Q: The target is a bacterial Roadblock/LC7 domain-containing protein: MFKKILQPLVEETEGGVGAILIGYDGIPIDQYVKPEGGLNLGLVAVELVSALKEVKKAVVLLNLGGLEEVSLKTQSFHILVRTLDENYFVALAINDRGNLGKARYLLSRDRIKILEALS

The starting minibinder is: MSEAMRRLKIAARRLARIFVRAFGESGERIKVKVTVYFRRRNGDEPYLDYETFHLKVNPDEEER

Predicted structure:
């Protein structure tokens, strides 16, 4: 079901490697990873959720509102994590040829599609 | 530095390490910029904060 949204998201993102849709309860819903990647984002899902919950908790403690996005930028890869609502988030992995700005735009576009499919 | 900010930095470092282990080559040193965006409850301007970490892939490689 959700691969119809995740696959184009990854393929249209320059340098896209894969994306995972997952609940803050730690349950992965779906993912798409390019064949040559070989990496399964589901294997890091539990640790990812645990760390994101701590970020979310800290944001609340700082009285800053709700967590919207976390991004990681390196020379080798980039990760964009976007909260969809209180229950779900998407993590999108991008290689060193990718552009976080375009990735952010495409994920914002597809967030609405994903939320509609979840309802 | 408040305790909540310290917690945020610790959590950001955990996130960075998770992905460095997943994507990095063993022994590689990776500089990671972690940026956090949040939405204020009244819907006004988001606040941006970031931390930069210098991490070595598998510093004690063996953990399994």
């Amino acid at each position: 079901m959700f691969k119809k949204i995740l696959q184009p998201l990854v393929e249209e993102t320059e340098g896209g490697v894969g994306a995972i849709l997952i609940g803050y309860d730690g349950i992965p819903i779906d993912q798409y990873v390019k064949p040559e990647g070989g990496l399964n984002l589901g294997l890091v899902a539990v640790e990812l959720v645990s760390a994101l919950k701590e970020v979310k908790k800290a944001v609340v403690l700082l009285n800053l509102g709700g967590l919207e996005e976390v991004s990681l930028k390196t020379q080798s890869f980039h990760i964009l994590v976007r909260t969809l609502d209180e229950n779900y988030f998407v993590a999108l992995a991008i290689n060193d040829r990718g552009n976080l700005g375009k990735a952010r735009y495409l994920l914002s576009r597809d967030r609405i599609k994903i939320l509609e499919a979840l309802s | 530095m408040s305790e909540a900010m310290r917690r945020l930095k610790i959590a950001a470092r955990r996130l960075a390490r998770i992905f460095v282990r997943a994507f990095g080559e063993s022994g590689e040193r990776i500089k990671v910029k972690v940026t956090v965006y949040f939405r204020r409850r009244n819907g006004d301007e988001p606040y941006l904060d970031y931390e930069t970490f210098h991490l070595k892939v598998n510093p004690d490689e063996e953990e399994r």

A: Every structure and binding outcome here comes from prediction rather than measurement.

Q: Binder Lys31 grazes target Lys73 and Thr74, while binder Arg39 pairs its backbone with target Gly66 and salt-bridges to Glu68. Does K31R+R39K make the binder stickier?

A: No, it is predicted to be about equally sticky. Arg31 hydrogen-bonds to the target's Gln75 backbone, and Lys39 keeps the backbone pairing but loses the salt bridge. These changes may cancel, or both may be minor. The starting design remains the incumbent.

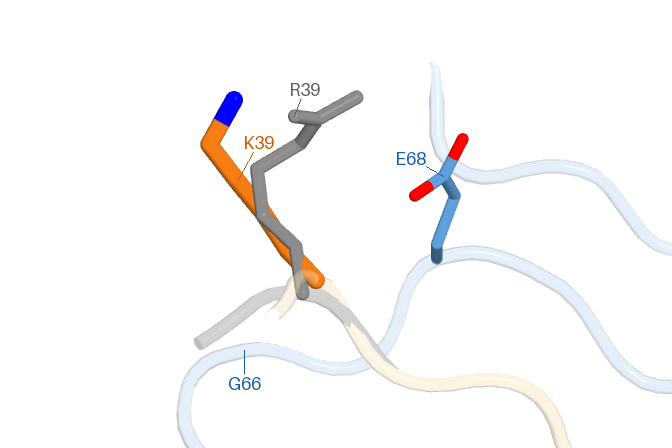
R39K near target Gly66 and Glu68, with the old side chain gray, the new one orange and target residues blue. These views use one predicted model apiece and draw its polar contacts as dashes; a bond that most other predictions lack is treated as absent in the text.

Q: Val36, on the binder's first strand, rests against target Val55 and Val70. Would V36R tighten or loosen the grip?

A: Neither, the model suggests. The binder shifts, and Arg36 lies against target Val59 and Leu62. That movement may accommodate the long, charged side chain. The incumbent stays.

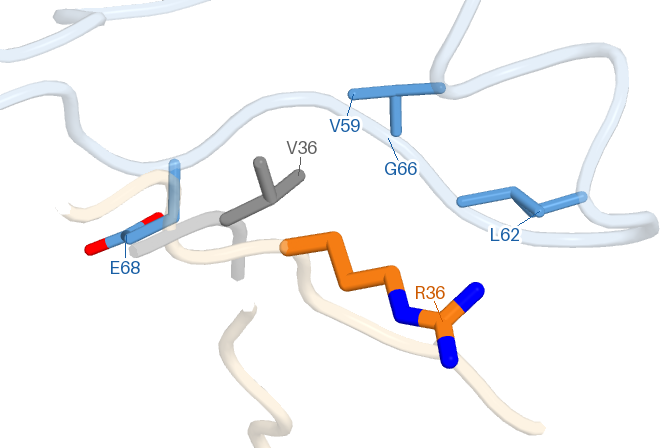
V36R with target Val59, Leu62, Gly66 and Glu68, the old binder overlaid on the new pose.

Q: Does R39T, which replaces the arginine bridging to target Glu68, disrupt association?

A: No, predicted association is promoted, and this variant becomes the incumbent. Thr39 keeps the backbone bond to target Gly66 and hydrogen-bonds to Glu68. Farther away, binder Phe19, Val20 and Glu25 gain contacts with target Val81, Phe77 and Ser76, respectively. Threonine favors strands, so it may seat the binder better.

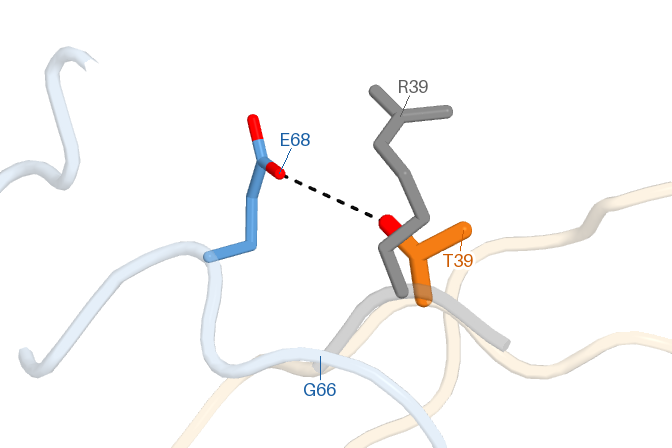
R39T beside target Gly66 and Glu68.

Q: I'm planning to introduce N42P, where the binder's strand has no steady target contact. What happens to binding?

A: Predicted binding decreases. Pro42 makes no steady contact either, but the distant contacts gained with Thr39 disappear. Proline restricts the backbone and lacks an amide hydrogen, so it may distort the strand.

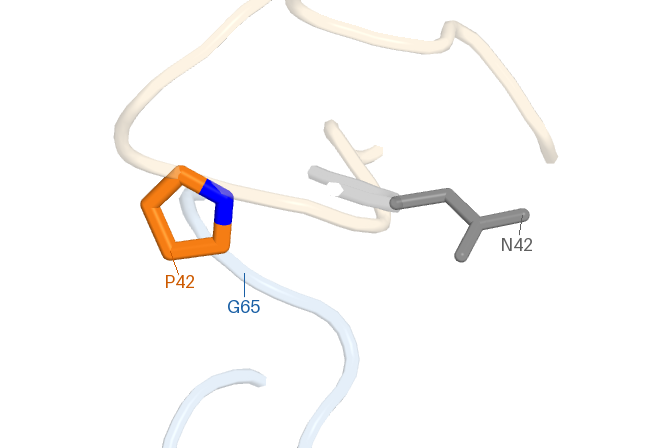
N42P near target Gly65, the old binder overlaid on the new pose.

Q: I need a binder at least as good as the incumbent. Binder Arg40 leans on target Leu64. Does R40G clear that bar?

A: No, it falls far short in the prediction. Gly40 forms a backbone bond with Leu64, but the binder's helix loses contacts with target Val44, Leu48 and Val70. Glycine's flexibility may unsettle the fit in this particular sequence.

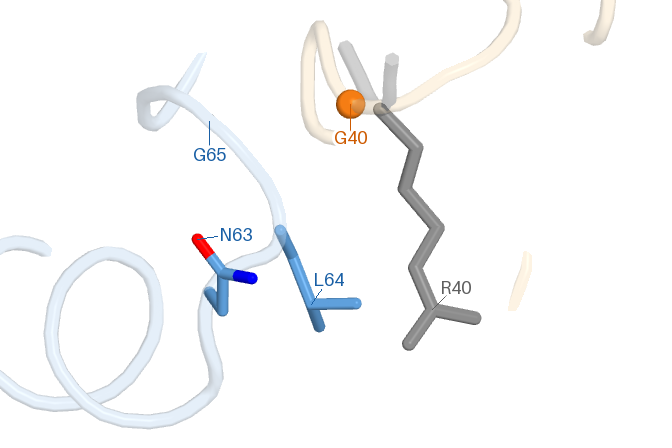
R40G beside target Asn63, Leu64 and Gly65.

Q: Binder Ala16 hardly reaches target Leu72, and binder Thr39 hydrogen-bonds to target Glu68. Good or bad for binding: A16F+T39I?

A: Bad, as modelled. Phe16 meets target Leu72, Thr74 and Phe77, but binder Phe19 loses Leu72, and Ile39 cannot make threonine's side-chain hydrogen bond. Either crowding or the missing hydroxyl could be responsible.

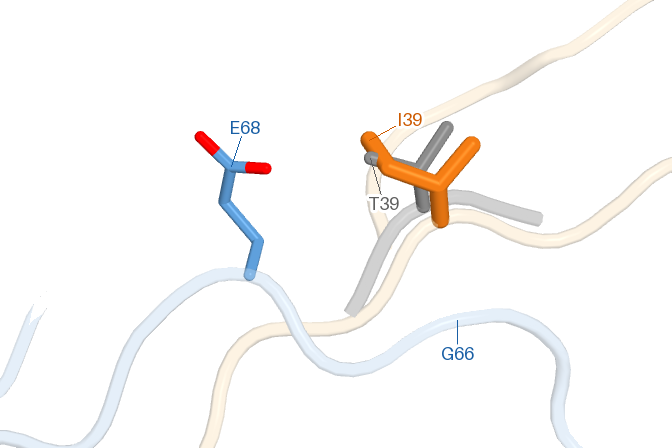
T39I beside target Gly66 and Glu68.

Q: Binder Ala4 touches target Leu61 and Leu62, and binder Arg40 touches target Leu64. Does A4K+R40I make it stickier?

A: No, computed stickiness is about equal. Lys4 still touches Leu62 and hydrogen-bonds to the Leu61 backbone, while Ile40 keeps the Leu64 contact. Position 40 seems not to need a charge. The incumbent stays.

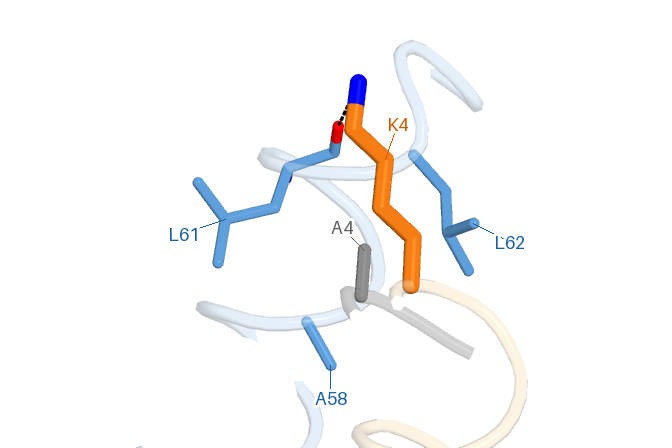
A4K near target Ala58, Leu61 and Leu62.

Q: Binder Phe19 nestles among target Leu48, Leu72, Phe77, Ile79 and Val81, and the binder's own Leu48 touches target Glu68. With Ala4 also changed beside those target leucines, would A4L+F19L+L48Q tighten or loosen the grip?

A: Likely neither, by prediction. Leu4 keeps only target Leu62, Leu19 gives up Phe77 and Val81, and Gln48 hydrogen-bonds to Glu68. The pocket apparently accepts a smaller hydrophobic residue, though the other mutations could be compensating.

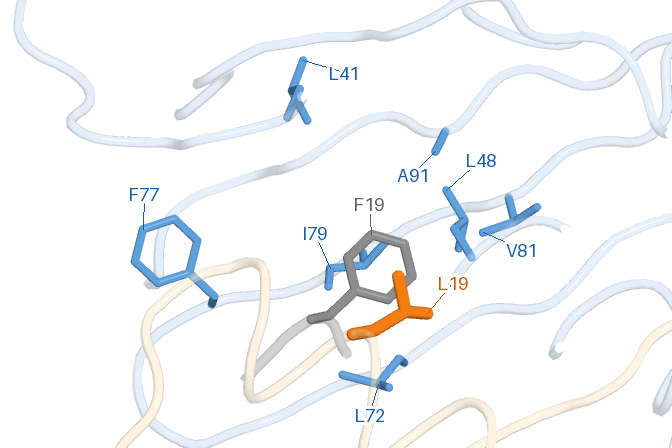
F19L among target Leu41, Leu48, Leu72, Phe77, Ile79, Val81 and Ala91.

Q: Binder Lys33 pairs backbones with target Lys73, and binder Tyr37 with target Glu68 and Glu69. Binder Lys56 has no steady contact. Does K33E+Y37R+K56L disrupt association?

A: No, association is predicted to improve, making this the incumbent. The backbone pairing survives, and Leu56 makes no steady contact. Arg37 salt-bridges to Glu69, despite approaching target Arg104, and Glu33 removes a positive charge near Lys73. Better charge matching is plausible, but no single mutation can be credited.

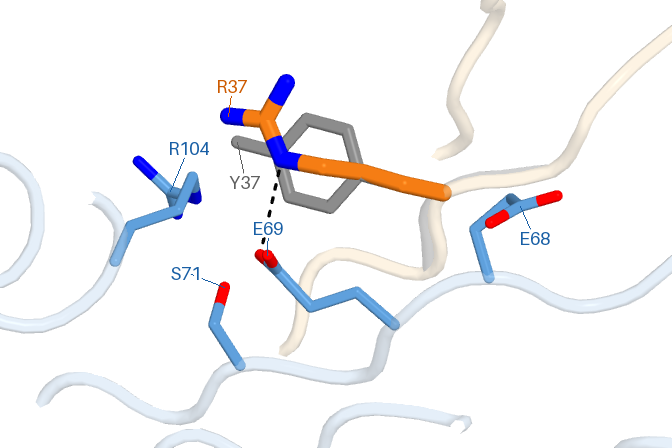
Y37R near target Glu68, Glu69, Ser71 and Arg104.

Q: Suppose I introduce T35I, where the binder's backbone bonds to target Ser71. What happens?

A: Predicted binding stays put, as does the incumbent. Ile35 keeps that bond, probably because both residues branch at the beta carbon and suit a strand.

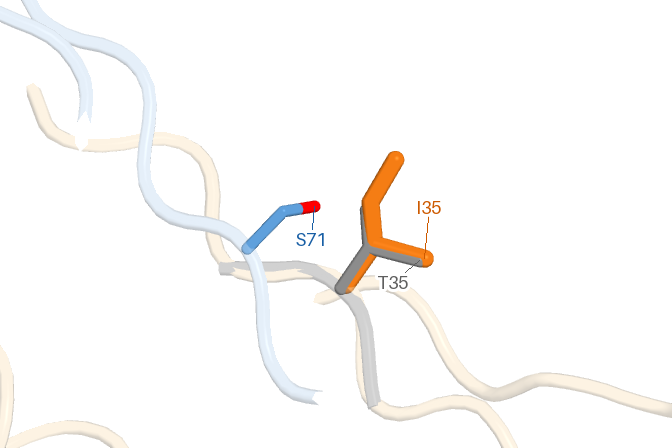
T35I beside target Ser71.

Q: Binder Val20 touches target Phe77, and binder Arg37 bridges to target Glu69. Is V20I+R37K at least as good as the incumbent?

A: Yes, it roughly matches it in the model, without replacing it. Ile20 keeps Phe77, and Lys37 keeps both the salt bridge and the proximity to target Arg104. Each preserves the original chemistry, which likely explains the tie.

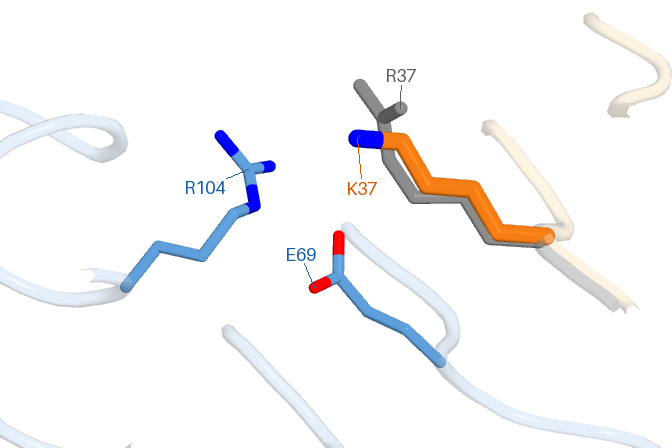
R37K near target Glu69 and Arg104.

Q: Binder Ala4 meets target Leu61 and Leu62, Lys31 skims target Lys73 and Thr74, and Val32 sits against target Leu72 and Thr74. Good or bad: A4T+K31L+V32Q?

A: Very bad for predicted binding. Thr4 loses Leu61, while Leu31 and Gln32 keep their neighbors, so the contacts explain little. A polar amide against hydrophobic Leu72 is one suspect, but it is not tested alone.

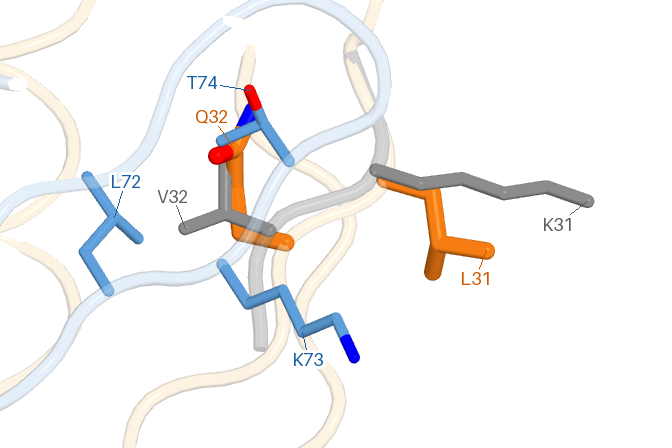
V32Q and K31L beside target Leu72, Lys73 and Thr74.

Q: Leu15, in the binder's helix, contacts target Ala51 and Val70, while binder Thr39 bonds to target Glu68. Does L15R+T39V make it stickier?

A: No, it is predicted to be far less sticky. Arg15 leaves Val70 and salt-bridges to target Glu47, binder Ala11 and Arg14 lose contacts, and Val39 loses the Glu68 hydrogen bond. A charge in this hydrophobic seam probably disturbs the helix, though Val39 may contribute.

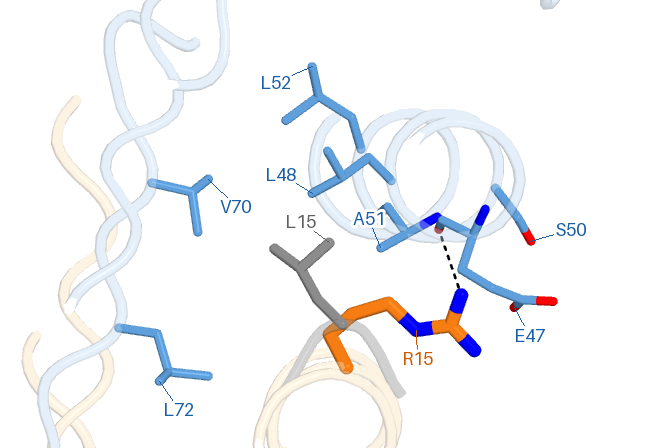
L15R among target Glu47, Leu48, Ser50, Ala51, Leu52, Val70 and Leu72.

Q: Binder Arg7 lies against target Leu61. Would R7K tighten or loosen the grip?

A: Neither is expected. Lys7 loses Leu61 and only brushes target Ala58, suggesting that the original contact contributes little.

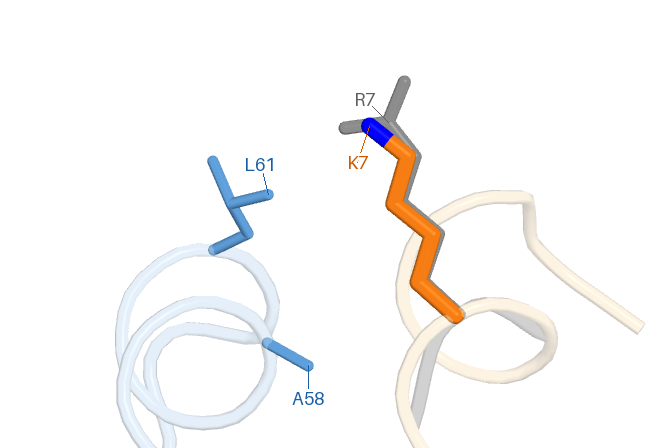
R7K near target Ala58 and Leu61.

Q: Binder Arg37 and Thr39 engage target Glu69 and Glu68, respectively. Does R37H+T39R disrupt association?

A: No, modelled association is essentially unaffected, and the incumbent stays. His37 loses the Glu69 salt bridge but also the like-charge encounter with target Arg104, while Arg39 bridges to Glu68. One bridge may substitute for the other, so threonine's advantage could depend on its neighbors.

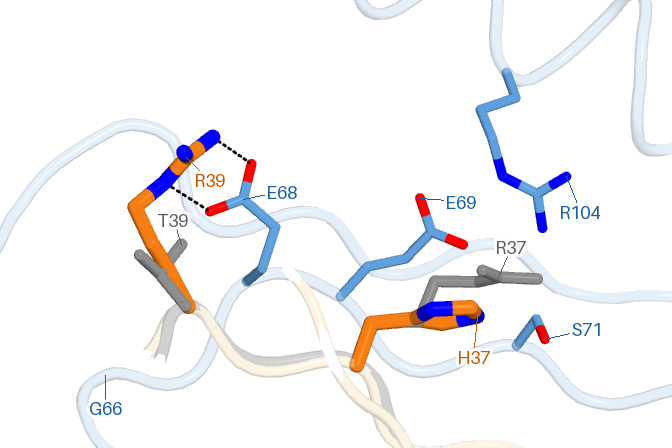
R37H and T39R near target Gly66, Glu68, Glu69, Ser71 and Arg104.

Q: Binder Arg14 hydrogen-bonds to target Ser50 and touches Ala51. Binder Ser2 only grazes target Leu62, as Lys31 does target Lys73 and Thr74. What happens if I introduce S2Y+R14S+K31L?

A: Computed binding decreases. Ser14 loses the hydrogen bond and scarcely reaches Ala51, Tyr2 has no steady contact, and Leu31 stays marginal. Losing arginine's reach is a plausible cause, although Leu31 appears in both this variant and an earlier losing one.

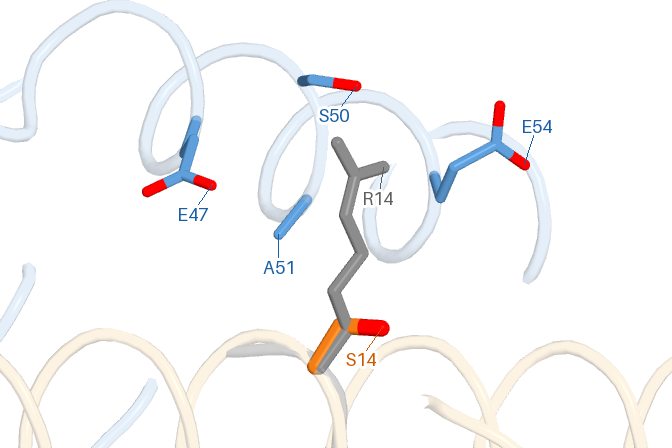
R14S near target Glu47, Ser50, Ala51 and Glu54.

Q: Binder Ala22 skims target Leu39 and Val44, Glu25 bonds to target Ser76 and touches Phe77, and Arg37 bridges to target Glu69. Does A22L+E25S+R37Y at least equal the incumbent?

A: No, it is predicted to fall short. Leu22 reaches target Val44 and Glu47, but Ser25 loses its contacts, and Tyr37 rests on target Glu69 and Arg104 without a salt bridge. The helix also repacks, so the cost may be shared.

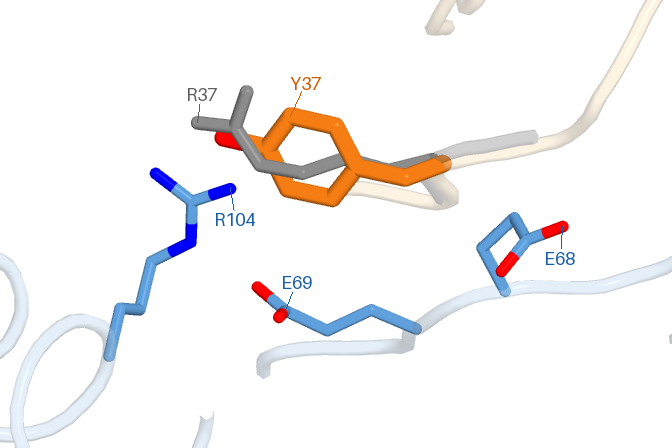
R37Y near target Glu68, Glu69 and Arg104.

Q: Binder Glu25 meets target Ser76 and Phe77, Arg40 touches target Leu64, and binder Pro59 has no steady contact. Good or bad: E25L+R40G+P59A?

A: Neither, in the prediction. Leu25 keeps Phe77 without the Ser76 bond, Gly40 bonds to the Leu64 backbone, and Ala59 stays out of contact. Glycine's earlier penalty therefore seems to depend on context, or is offset here. The incumbent stays.

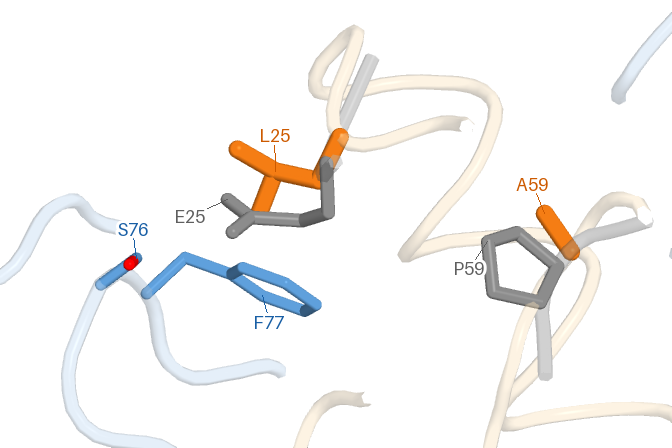
E25L and P59A, with target Ser76 and Phe77.

Q: Binder Ile10 has no steady contact, and Glu25 still engages target Ser76 and Phe77. Does I10R+E25Y make it stickier?

A: Yes, it is predicted to be stickier and becomes the incumbent. Tyr25 keeps the Ser76 hydrogen bond and brings an aromatic ring to Phe77, which may suit it better than an acidic group. Arg10 makes no steady contact but could help indirectly.

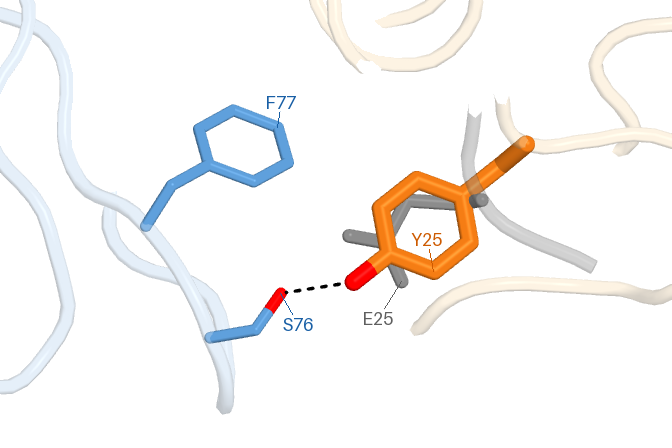
E25Y beside target Ser76 and Phe77.

Q: Which design is best overall?

A: That last variant, predicted to bind far better than the start, with a confidently modelled interface. It carries I10R+E25Y+K33E+Y37R+R39T+K56L: MSEAMRRLKRAARRLARIFVRAFGYSGERIKVEVTVRFTRRNGDEPYLDYETFHLLVNPDEEER

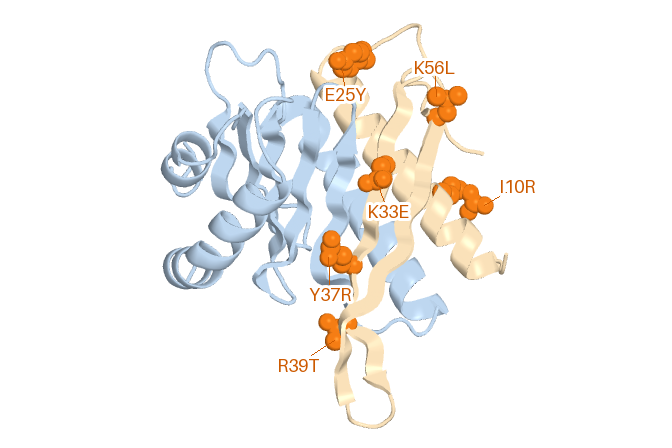
The final complex, with the target pale blue, the binder pale orange and the changed side chains as orange spheres.

Q: What does this target want from a binder?

A: The predictions favor a strand that pairs with the target's edge, through backbone bonds from binder positions 33, 35, 37 and 39 to target Lys73, Ser71, Glu69, Glu68 and Gly66. Binder Val32, Val34, Val36 and Phe38 provide hydrophobic packing alongside. Arginine or lysine at 37 complements target Glu69, and threonine at 39, the only isolated improvement, suits Glu68.

They also favor a helix with a hydrophobic face: binder Leu8, Ala11, Leu15 and Ile18 along the target's helix, and Phe19 and Phe23 around target Phe77. At the margins, binder Arg14 reaches target Ser50 and Glu54, while Tyr25 combines packing with a hydrogen bond. Binder positions 4, 7 and 35 appear more forgiving.

The models argue against proline at binder position 42 and make glycine at 40 risky. More tentatively, since these changes come in combinations, avoid charge at 15, a polar residue at 32, bulk at 16, serine at 14 or 25, and purely hydrophobic residues at 39.